How does a small helical protein grip a surface that is part grease and part charge? Our target, a DUF4332 domain-containing protein from Armatimonadota, presents aromatic and aliphatic side chains among acidic and basic ones. A binder has to cover the former while finding partners for the latter.

Here is the target: MGTETVLLFRAIAGDCADRYASEMLLGPLGRILGSGSPNISEIRDALLDPYQCLRAFFGHYAFSRRGKDRGTLSDLAMDALEEVAGGDRIGQFLALDNGIQLWEAFEARCRENRIKSNEQQNRGVVQGTAELAQEVSQIGLRSIADWVRKGVLETDRMEPQFLRIVDIRGVGPKITSQFLRDLTYLFGLEERIERAERIYIQPIDKWIRALAPYVVPEPNAEGMADWVLAGKLNKYSRWAGVSPVRFNMGATYFGIRHVHSVENIEAAVAELIAGASLAP

And here is our starting 66-residue minibinder: MTLEEFMKKLGIEDKEEAEKELERFERFVKFQIKEYLKGNNGKEDIEEIEKIYNEVLELFVEIYND

Computed backbone of the complex, before any changes:
């Protein structure tokens, strides 16, 4: 592995990953969950609560791929959740409701705000996530995040959680991997997960794909299938001595904050390497 | 592919471990083909499906031997 490649891995998995964690994970989750100065312990604890986990999923993950509407759809879903499950109602909601009531509240709020609910795409997301939370509650666990955490700690496996979440209609593999990557980071699960299943916590976004030619030595890295690229990045991150999860987080931060548009990737990478080479 | 072929390809000597890994491989292949079909309006392209199968196999070889 070349010297510049190692510097790039370290810079991205270092400061960029720290900035992702604070600005793109803890900050947004803190705002959604009502914490003004969130630390990782507060976010972990909140995610173990069934209501707060649902609120976090709808507010930060479920609609993240809905383009311009993502903020509005997230807000309407969180408002619908508060209406049907807020306060003391979460226990009854999980025991008696299979998510139809939540979908109906969401649809009504979309109508009131003159926003298309997009039933084909979003009913599965809203209703299906609530149904999973109910299933989790029925087996004696607190939240979907608790179920993910305990699944890994008890079995070293992530695949069962991935395959169940990815099958929620409208969620898909990118949202699922992003959610599971963040839970892995928040709960410190990375080294517990069986090697063959670590591809499930490596979402491939456009920034990571644009960066791939600079850190993956094989030809045509940018054109690789997501799961192939995830495997390569897991391997080469470890060879560079960095966490693959941190590299994934940092690459997204680098893209959003320093590249801004994928056509700038070459200049941004050169600048990052130059800065890393001058660091003491 | 047969369990024996899979064991040879990945370099797994323990039969119980190989059976577990082969089942995981097959589940992942099925998942990837399902995702491909969603993105291709349900149209099956045999060459693309074979490509997916081989890419997943090489991924599992790489992961197992990393």
């Amino acid at each position: 592995m070349g010297t510049e490649t190692v510097l790039l891995f370290r810079a991205i998995a270092g400061d960029c990953a720290d900035r992702y964690a604070s600005e793109m994970l803890l900050g947004p989750l803190g705002r959604i969950l009502g914490s003004g100065s969130p630390n990782i312990s507060e976010i972990r604890d909140a995610l173990l609560d069934p209501y707060q986990c649902l609120r976090a999923f709808f507010g930060h993950y479920a609609f993240s791929r809905r383009g311009k509407d993502r903020g509005t759809l997230s807000d309407l879903a969180m408002d619908a959740l508060e209406e049907v499950a807020g306060g003391d109602r979460i226990g009854q909601f999980l025991a008696l409701d299979n998510g139809i009531q939540l979908w109906e509240a969401f649809e009504a709020r979309c109508r009131e705000n003159r926003i298309k609910s997009n039933e084909q795409q979003n009913r599965g997301v809203v209703q299906g996530t609530a149904e999973l939370a109910q299933e989790v509650s029925q087996i004696g666990l607190r939240s979907i995040a608790d179920w993910v955490r305990k699944g890994v700690l008890e079995t070293d496996r992530m695949e069962p959680q991935f395959l169940r979440i990815v099958d929620i209609r409208g969620v898909g593999p990118k949202i699922t991997s992003q959610f599971l990557r963040d839970l892995t980071y928040l709960f410190g699960l990375e080294e517990r997960i069986e090697r063959a299943e670590r591809i499930y916590i490596q979402p491939i976004d456009k920034w990571i794909r644009a960066l791939a030619p600079y850190v993956v030595p094989e030809p045509n890295a940018e054109g690789m299938a997501d799961w192939v690229l995830a495997g390569k990045l897991n391997k080469y991150s470890r060879w560079a001595g960095v966490s693959p999860v941190r590299f994934n987080m940092g690459a997204t931060y680098f893209g959003i904050r320093h590249v801004h548009s994928v056509e700038n990737i070459e200049a941004a990478v050169a600048e990052l390497i130059a800065g890393a080479s001058l660091a003491p | 592919m047969t369990l024996e072929e899979f064991m040879k390809k990945l370099g797994i000597e323990d039969k119980e471990e190989a059976e577990k890994e082969l089942e995981r491989f097959e589940r992942f292949v099925k998942f990837q083909i399902k995702e491909y079909l969603k993105g291709n309006n349900g149209k099956e392209d045999i060459e693309e499906i074979e490509k997916i199968y081989n890419e997943v196999l090489e991924l599992f070889v790489e992961i197992y031997n990393d």

Every structure and every verdict on binding comes from computation, with no experimental measurement behind it.

The binder meets the site mainly through its second and third helices. Residues numbered up to 66 are the binder's, and all higher numbers are the target's. Each design is made from, and compared with, the best so far, which we call the reference.

## Design 1

We begin with lysine 20 to arginine and isoleucine 63 to valine, and the pair is predicted to be harmful. Arg20, on the second helix, keeps the positive charge but loses lysine's salt bridge to Glu194. Val63, on the third, still touches Arg195 and Ala196, though with one carbon fewer. Either mutation could be responsible.

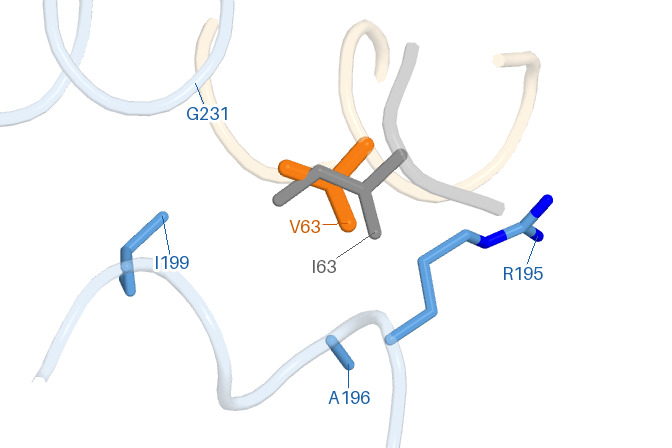
Isoleucine 63 to valine beside Arg195, Ala196 and Ile199, with the old side chain gray, the new one orange and the target's residues blue. Here and below, any dashes link polar atoms that lie close in one sampled model; a bond that most other predictions lack is treated as absent in the text.

## Design 2

With lysine 20 to arginine and phenylalanine 28 to leucine, the modelled interaction gets weaker. Phe28, on the second helix, lies against Ile199, Tyr200 and Trp227. Leucine is hydrophobic too, but smaller, and no longer reaches the tryptophan. Arg20 again misses Glu194.

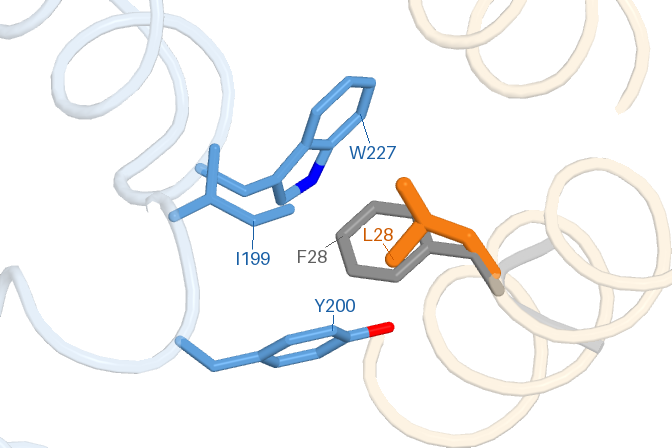
Phenylalanine 28 to leucine, with Ile199, Tyr200 and Trp227.

## Design 3

Lysine 20 to arginine with arginine 24 to glycine is predicted to bind far worse. Arg24 forms salt bridges with Glu194 and Glu197 and rests against Ala196. Glycine supplies none of this and tends to destabilize helices. With Arg20 also disengaged, these glutamates lose their partners, which probably explains the large drop.

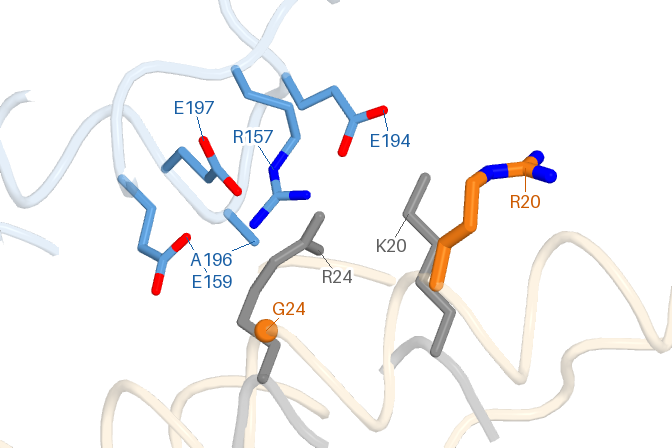
Arginine 24 to glycine and lysine 20 to arginine, with Arg157, Glu194, Ala196 and Glu197.

## Design 4

Glutamine 32 to leucine and glutamate 62 to aspartate are together predicted to be harmless, though no improvement. Leucine touches Trp227, as glutamine does. The shorter Asp62 fits less closely against Lys235 but retains the salt bridges to it and Lys232, suggesting that charge matters more than length here. We keep the starting reference.

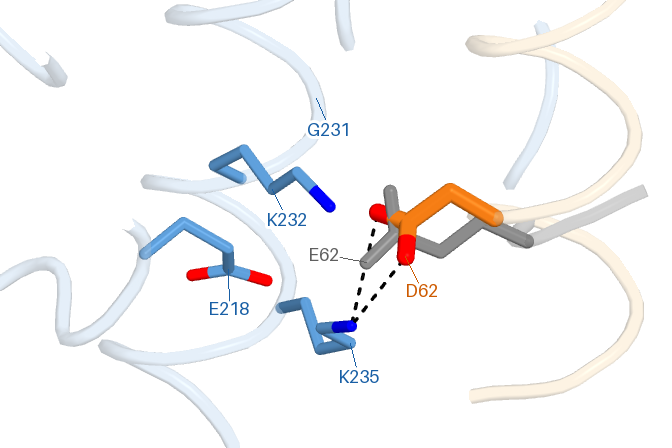
Glutamate 62 to aspartate, with Glu218, Lys232 and Lys235.

## Design 5

After glutamate 21 to arginine and glutamate 35 to aspartate, the modelled interaction is about unchanged. Position 21 trades one like-charged neighbour, Glu194, for another, Arg195, so repulsion may simply move. Asp35 only grazes Pro173, which the longer glutamate lies against. Neither mutation is kept.

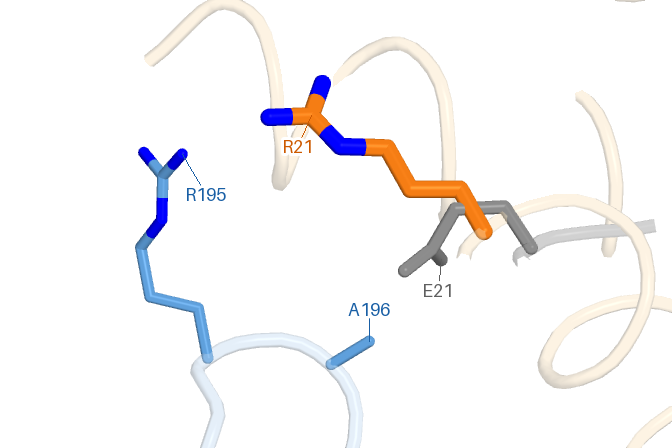
Glutamate 21 to arginine, with Arg195 and Ala196.

## Design 6

Combine phenylalanine 28 to leucine with isoleucine 63 to valine, and we expect a much weaker binder. Leu28 again falls short of Trp227. Val63 retains its neighbours, but Glu62 sits less snugly against Lys232 and Lys235. Trimming hydrophobic side chains on both helices may loosen the whole fit.

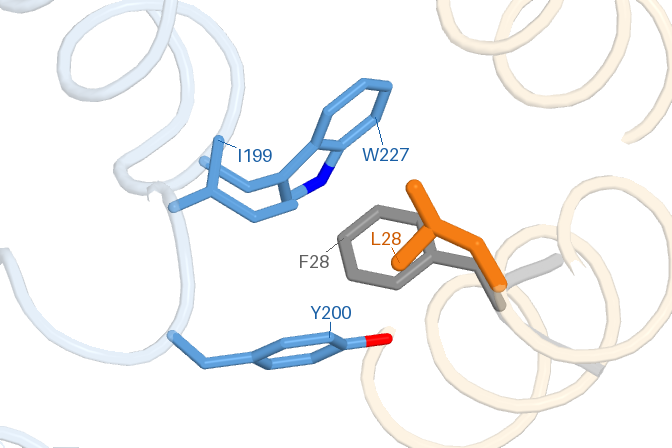
Phenylalanine 28 to leucine, with Ile199, Tyr200 and Trp227.

## Design 7

Arginine 27 to lysine with valine 56 to alanine is predicted to be helpful. Lys27, on the second helix, preserves the salt bridge to Glu159 and now also lies against that residue and Leu163. Its slimmer side chain may fit better, although the like-charged Arg157 remains close. Position 56, on the third helix, has no stable target contact before or after, but alanine favors helices and could contribute. Both mutations enter the reference.

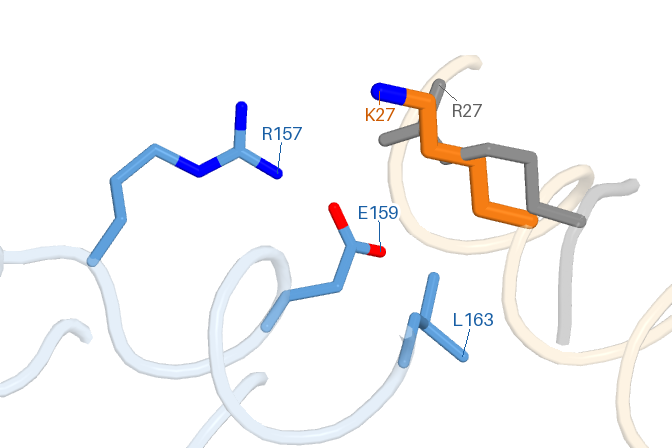
Arginine 27 to lysine, with Arg157, Glu159 and Leu163.

## Design 8

Next come phenylalanine 31 to tyrosine and phenylalanine 60 to tyrosine, and this design is predicted to bind worse. In the reference, Phe31 touches Phe162, Leu163, Val166 and Trp227. Tyrosine loses Trp227 and brings a hydroxyl into nonpolar surroundings. Tyr60 makes fuller contact with Ala196, but Arg24 loses its salt bridge to Glu197.

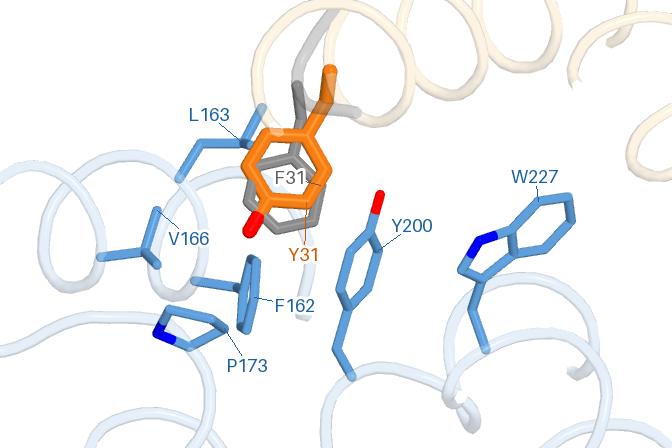
Phenylalanine 31 to tyrosine, with Phe162, Leu163, Val166 and Trp227.

## Design 9

Lysine 20 to arginine with phenylalanine 31 to tyrosine gives what is expected to be a weaker binder. This time position 20 has no lasting target contact to lose, while Tyr31 again gives up Trp227. Suspicion therefore falls on the hydroxyl, though tyrosine is never tested alone.

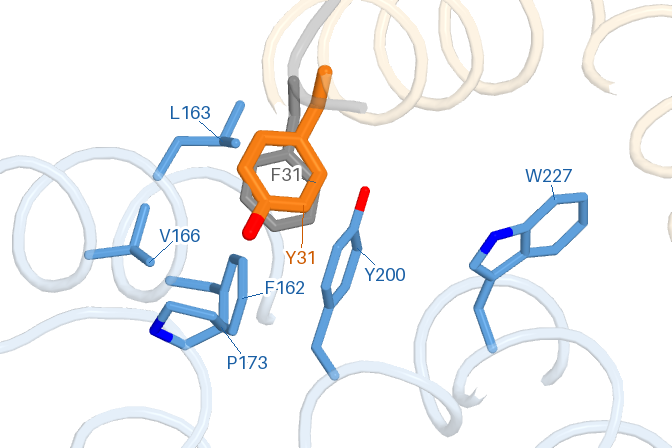
Phenylalanine 31 to tyrosine, with Phe162, Leu163, Val166 and Trp227.

## Design 10

For isoleucine 63 to valine and aspartate 66 to histidine, the modelled interaction gets far weaker. In the reference, the terminal Asp66 forms a salt bridge with Arg238 and hydrogen bonds with Trp239 and, through the backbone, Arg195. Histidine lacks the negative side chain that suits this basic corner. The variant cannot be placed reliably on the target, so that explanation rests on the old contacts.

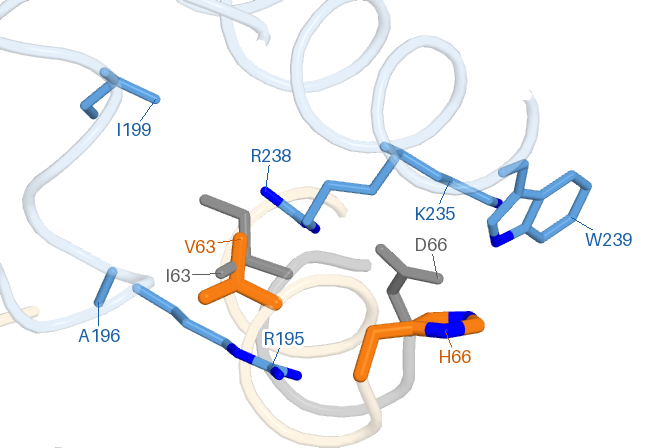
Aspartate 66 to histidine and isoleucine 63 to valine, with Arg195, Ala196, Arg238 and Trp239.

## Design 11

Glutamate 23 to histidine, paired with isoleucine 63 to valine, is predicted to be very harmful. Glu23 only brushes Arg157, and histidine makes no persistent contact. Val63 still meets Arg195 and Ala196, while Arg24 lies less closely against Glu194 and Glu197. Losing an acid near Arg157 may matter, but these modest changes hardly explain so large a drop.

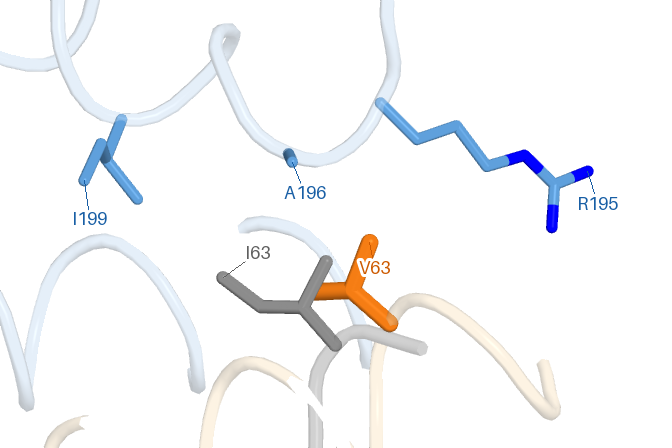
Isoleucine 63 to valine, with Arg195, Ala196 and Ile199.

## Design 12

With glutamine 32 to asparagine and glutamate 62 to arginine, the design is predicted to bind much worse. No trustworthy binding arrangement emerges. Arginine would face Lys232 and Lys235 with their own charge, replacing salt bridges with repulsion, which fits the earlier tolerance of aspartate. The shorter Asn32 may also miss glutamine's hydrogen bond to Trp227.

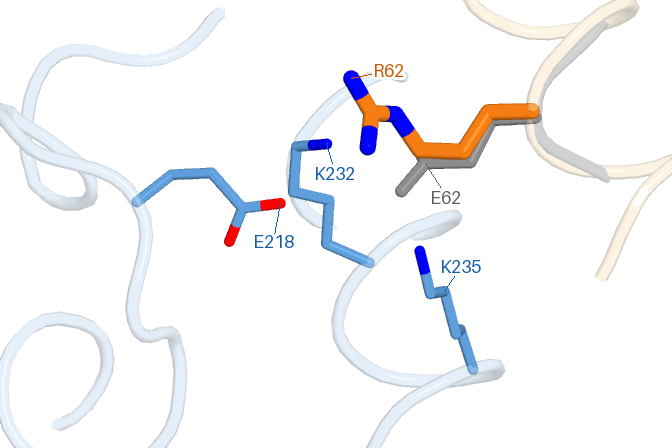
Glutamate 62 to arginine, laid onto the reference's pose, with Glu218, Lys232 and Lys235.

## Design 13

Lysine 27 to histidine and lysine 34 to tyrosine yield what is expected to be a far weaker binder. His27 offers Glu159 a hydrogen bond in place of a salt bridge and leaves Leu163. Tyr34 abandons lysine's salt bridge to Asp167. This acidic stretch seems to want positive partners, though we cannot divide the blame.

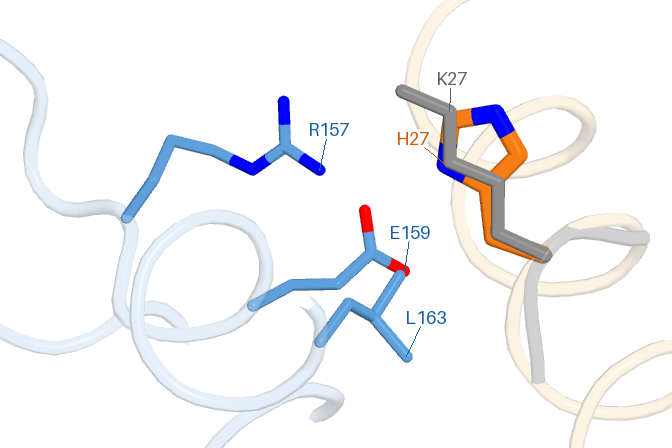
Lysine 27 to histidine, with Arg157, Glu159 and Leu163.

## Design 14

Glutamate 55 to lysine with isoleucine 63 to valine is predicted to be roughly neutral. Glu55, on the third helix, merely skims Ala225, whereas lysine lies against Trp227 and Val228. Val63 keeps Arg195 but loses Ala196. A gain may be offsetting a loss, and the reference stays.

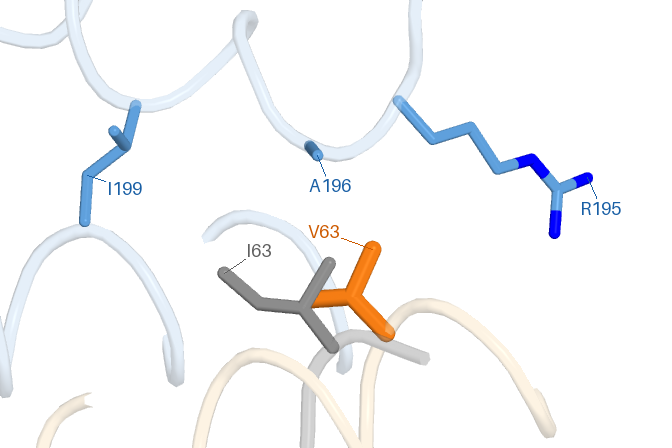
Isoleucine 63 to valine, with Arg195, Ala196 and Ile199.

## Design 15

On changing glutamate 50 to glutamine and glutamate 55 to isoleucine, the modelled interaction gets stronger. Ile55 sets a hydrophobic side chain against Trp227. Ile52 and Ala56 join it there and Leu59 reaches Ile199, although Phe31 slips off the tryptophan. Replacing a charge beside that ring plausibly helps. Position 50 stays clear of the target, but its lost charge could also count. We carry both mutations forward.

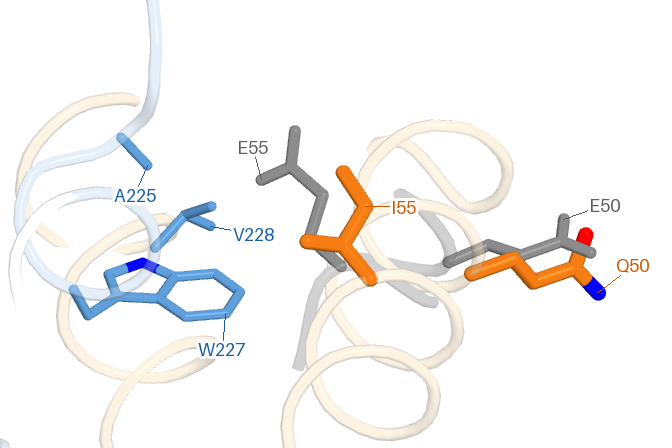
Glutamate 55 to isoleucine and glutamate 50 to glutamine, with Ala225, Trp227 and Val228.

## Design 16

Glutamate 13 to lysine with phenylalanine 60 to tyrosine is predicted to bind far worse. Position 13, in a loop, holds no target contact either way, and either ring at 60 touches Ala196. Elsewhere, Glu23 loses the salt bridge it now makes with Arg157, and Arg24 loosens against Glu197. That echoes the earlier Tyr60 design, but the direct contacts leave the large loss unexplained.

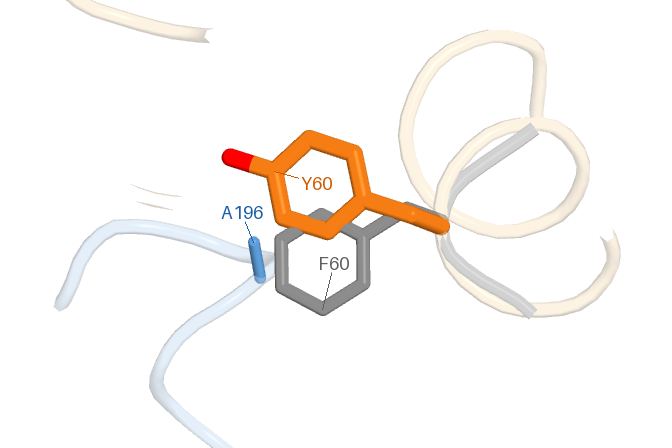
Phenylalanine 60 to tyrosine, with Ala196.

## What the target asks for

The overall best is design 15, which carries Lys27, Gln50, Ile55 and Ala56. It has a confidently modelled interface and is predicted to bind far better than the start.

Its sequence is: MTLEEFMKKLGIEDKEEAEKELERFEKFVKFQIKEYLKGNNGKEDIEEIQKIYNIALELFVEIYND

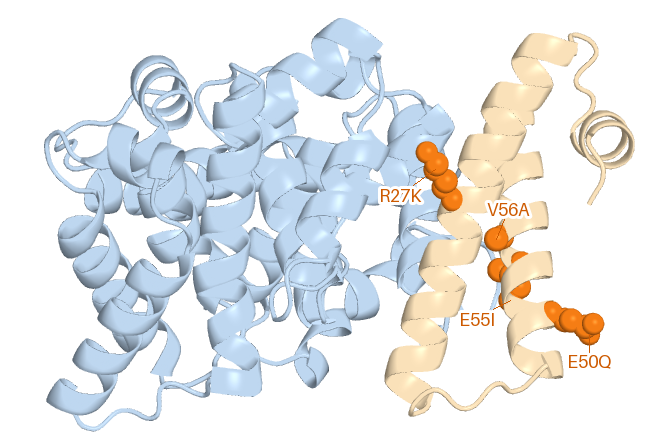
The whole final complex, with the target pale blue, the binder pale orange and the side chains that differ from the start as orange spheres.

Since the mutations come in pairs, preferences at single positions remain inferences. The predictions favor a nonpolar centre, with Phe28 against Ile199, Tyr200 and Trp227, and Phe31 against Phe162, Leu163 and Val166. Ile52, Ile55, Ala56 and Leu59 gather around Trp227, alongside Gln32, while Phe60 and Ile63 cover Ala196.

Around that centre, they favor complementary charges: Arg24 for Glu194 and Glu197, Lys27 for Glu159, and Lys34 for Asp167. Acids belong at 23 for Arg157, at 62 for Lys232 and Lys235, and at 66 for Arg238.

They argue against removing or reversing those charges, shrinking Phe28, or adding a hydroxyl at 31 or 60. Arginine at 20 and valine at 63 also call for caution, as neither appears in any design predicted to bind better.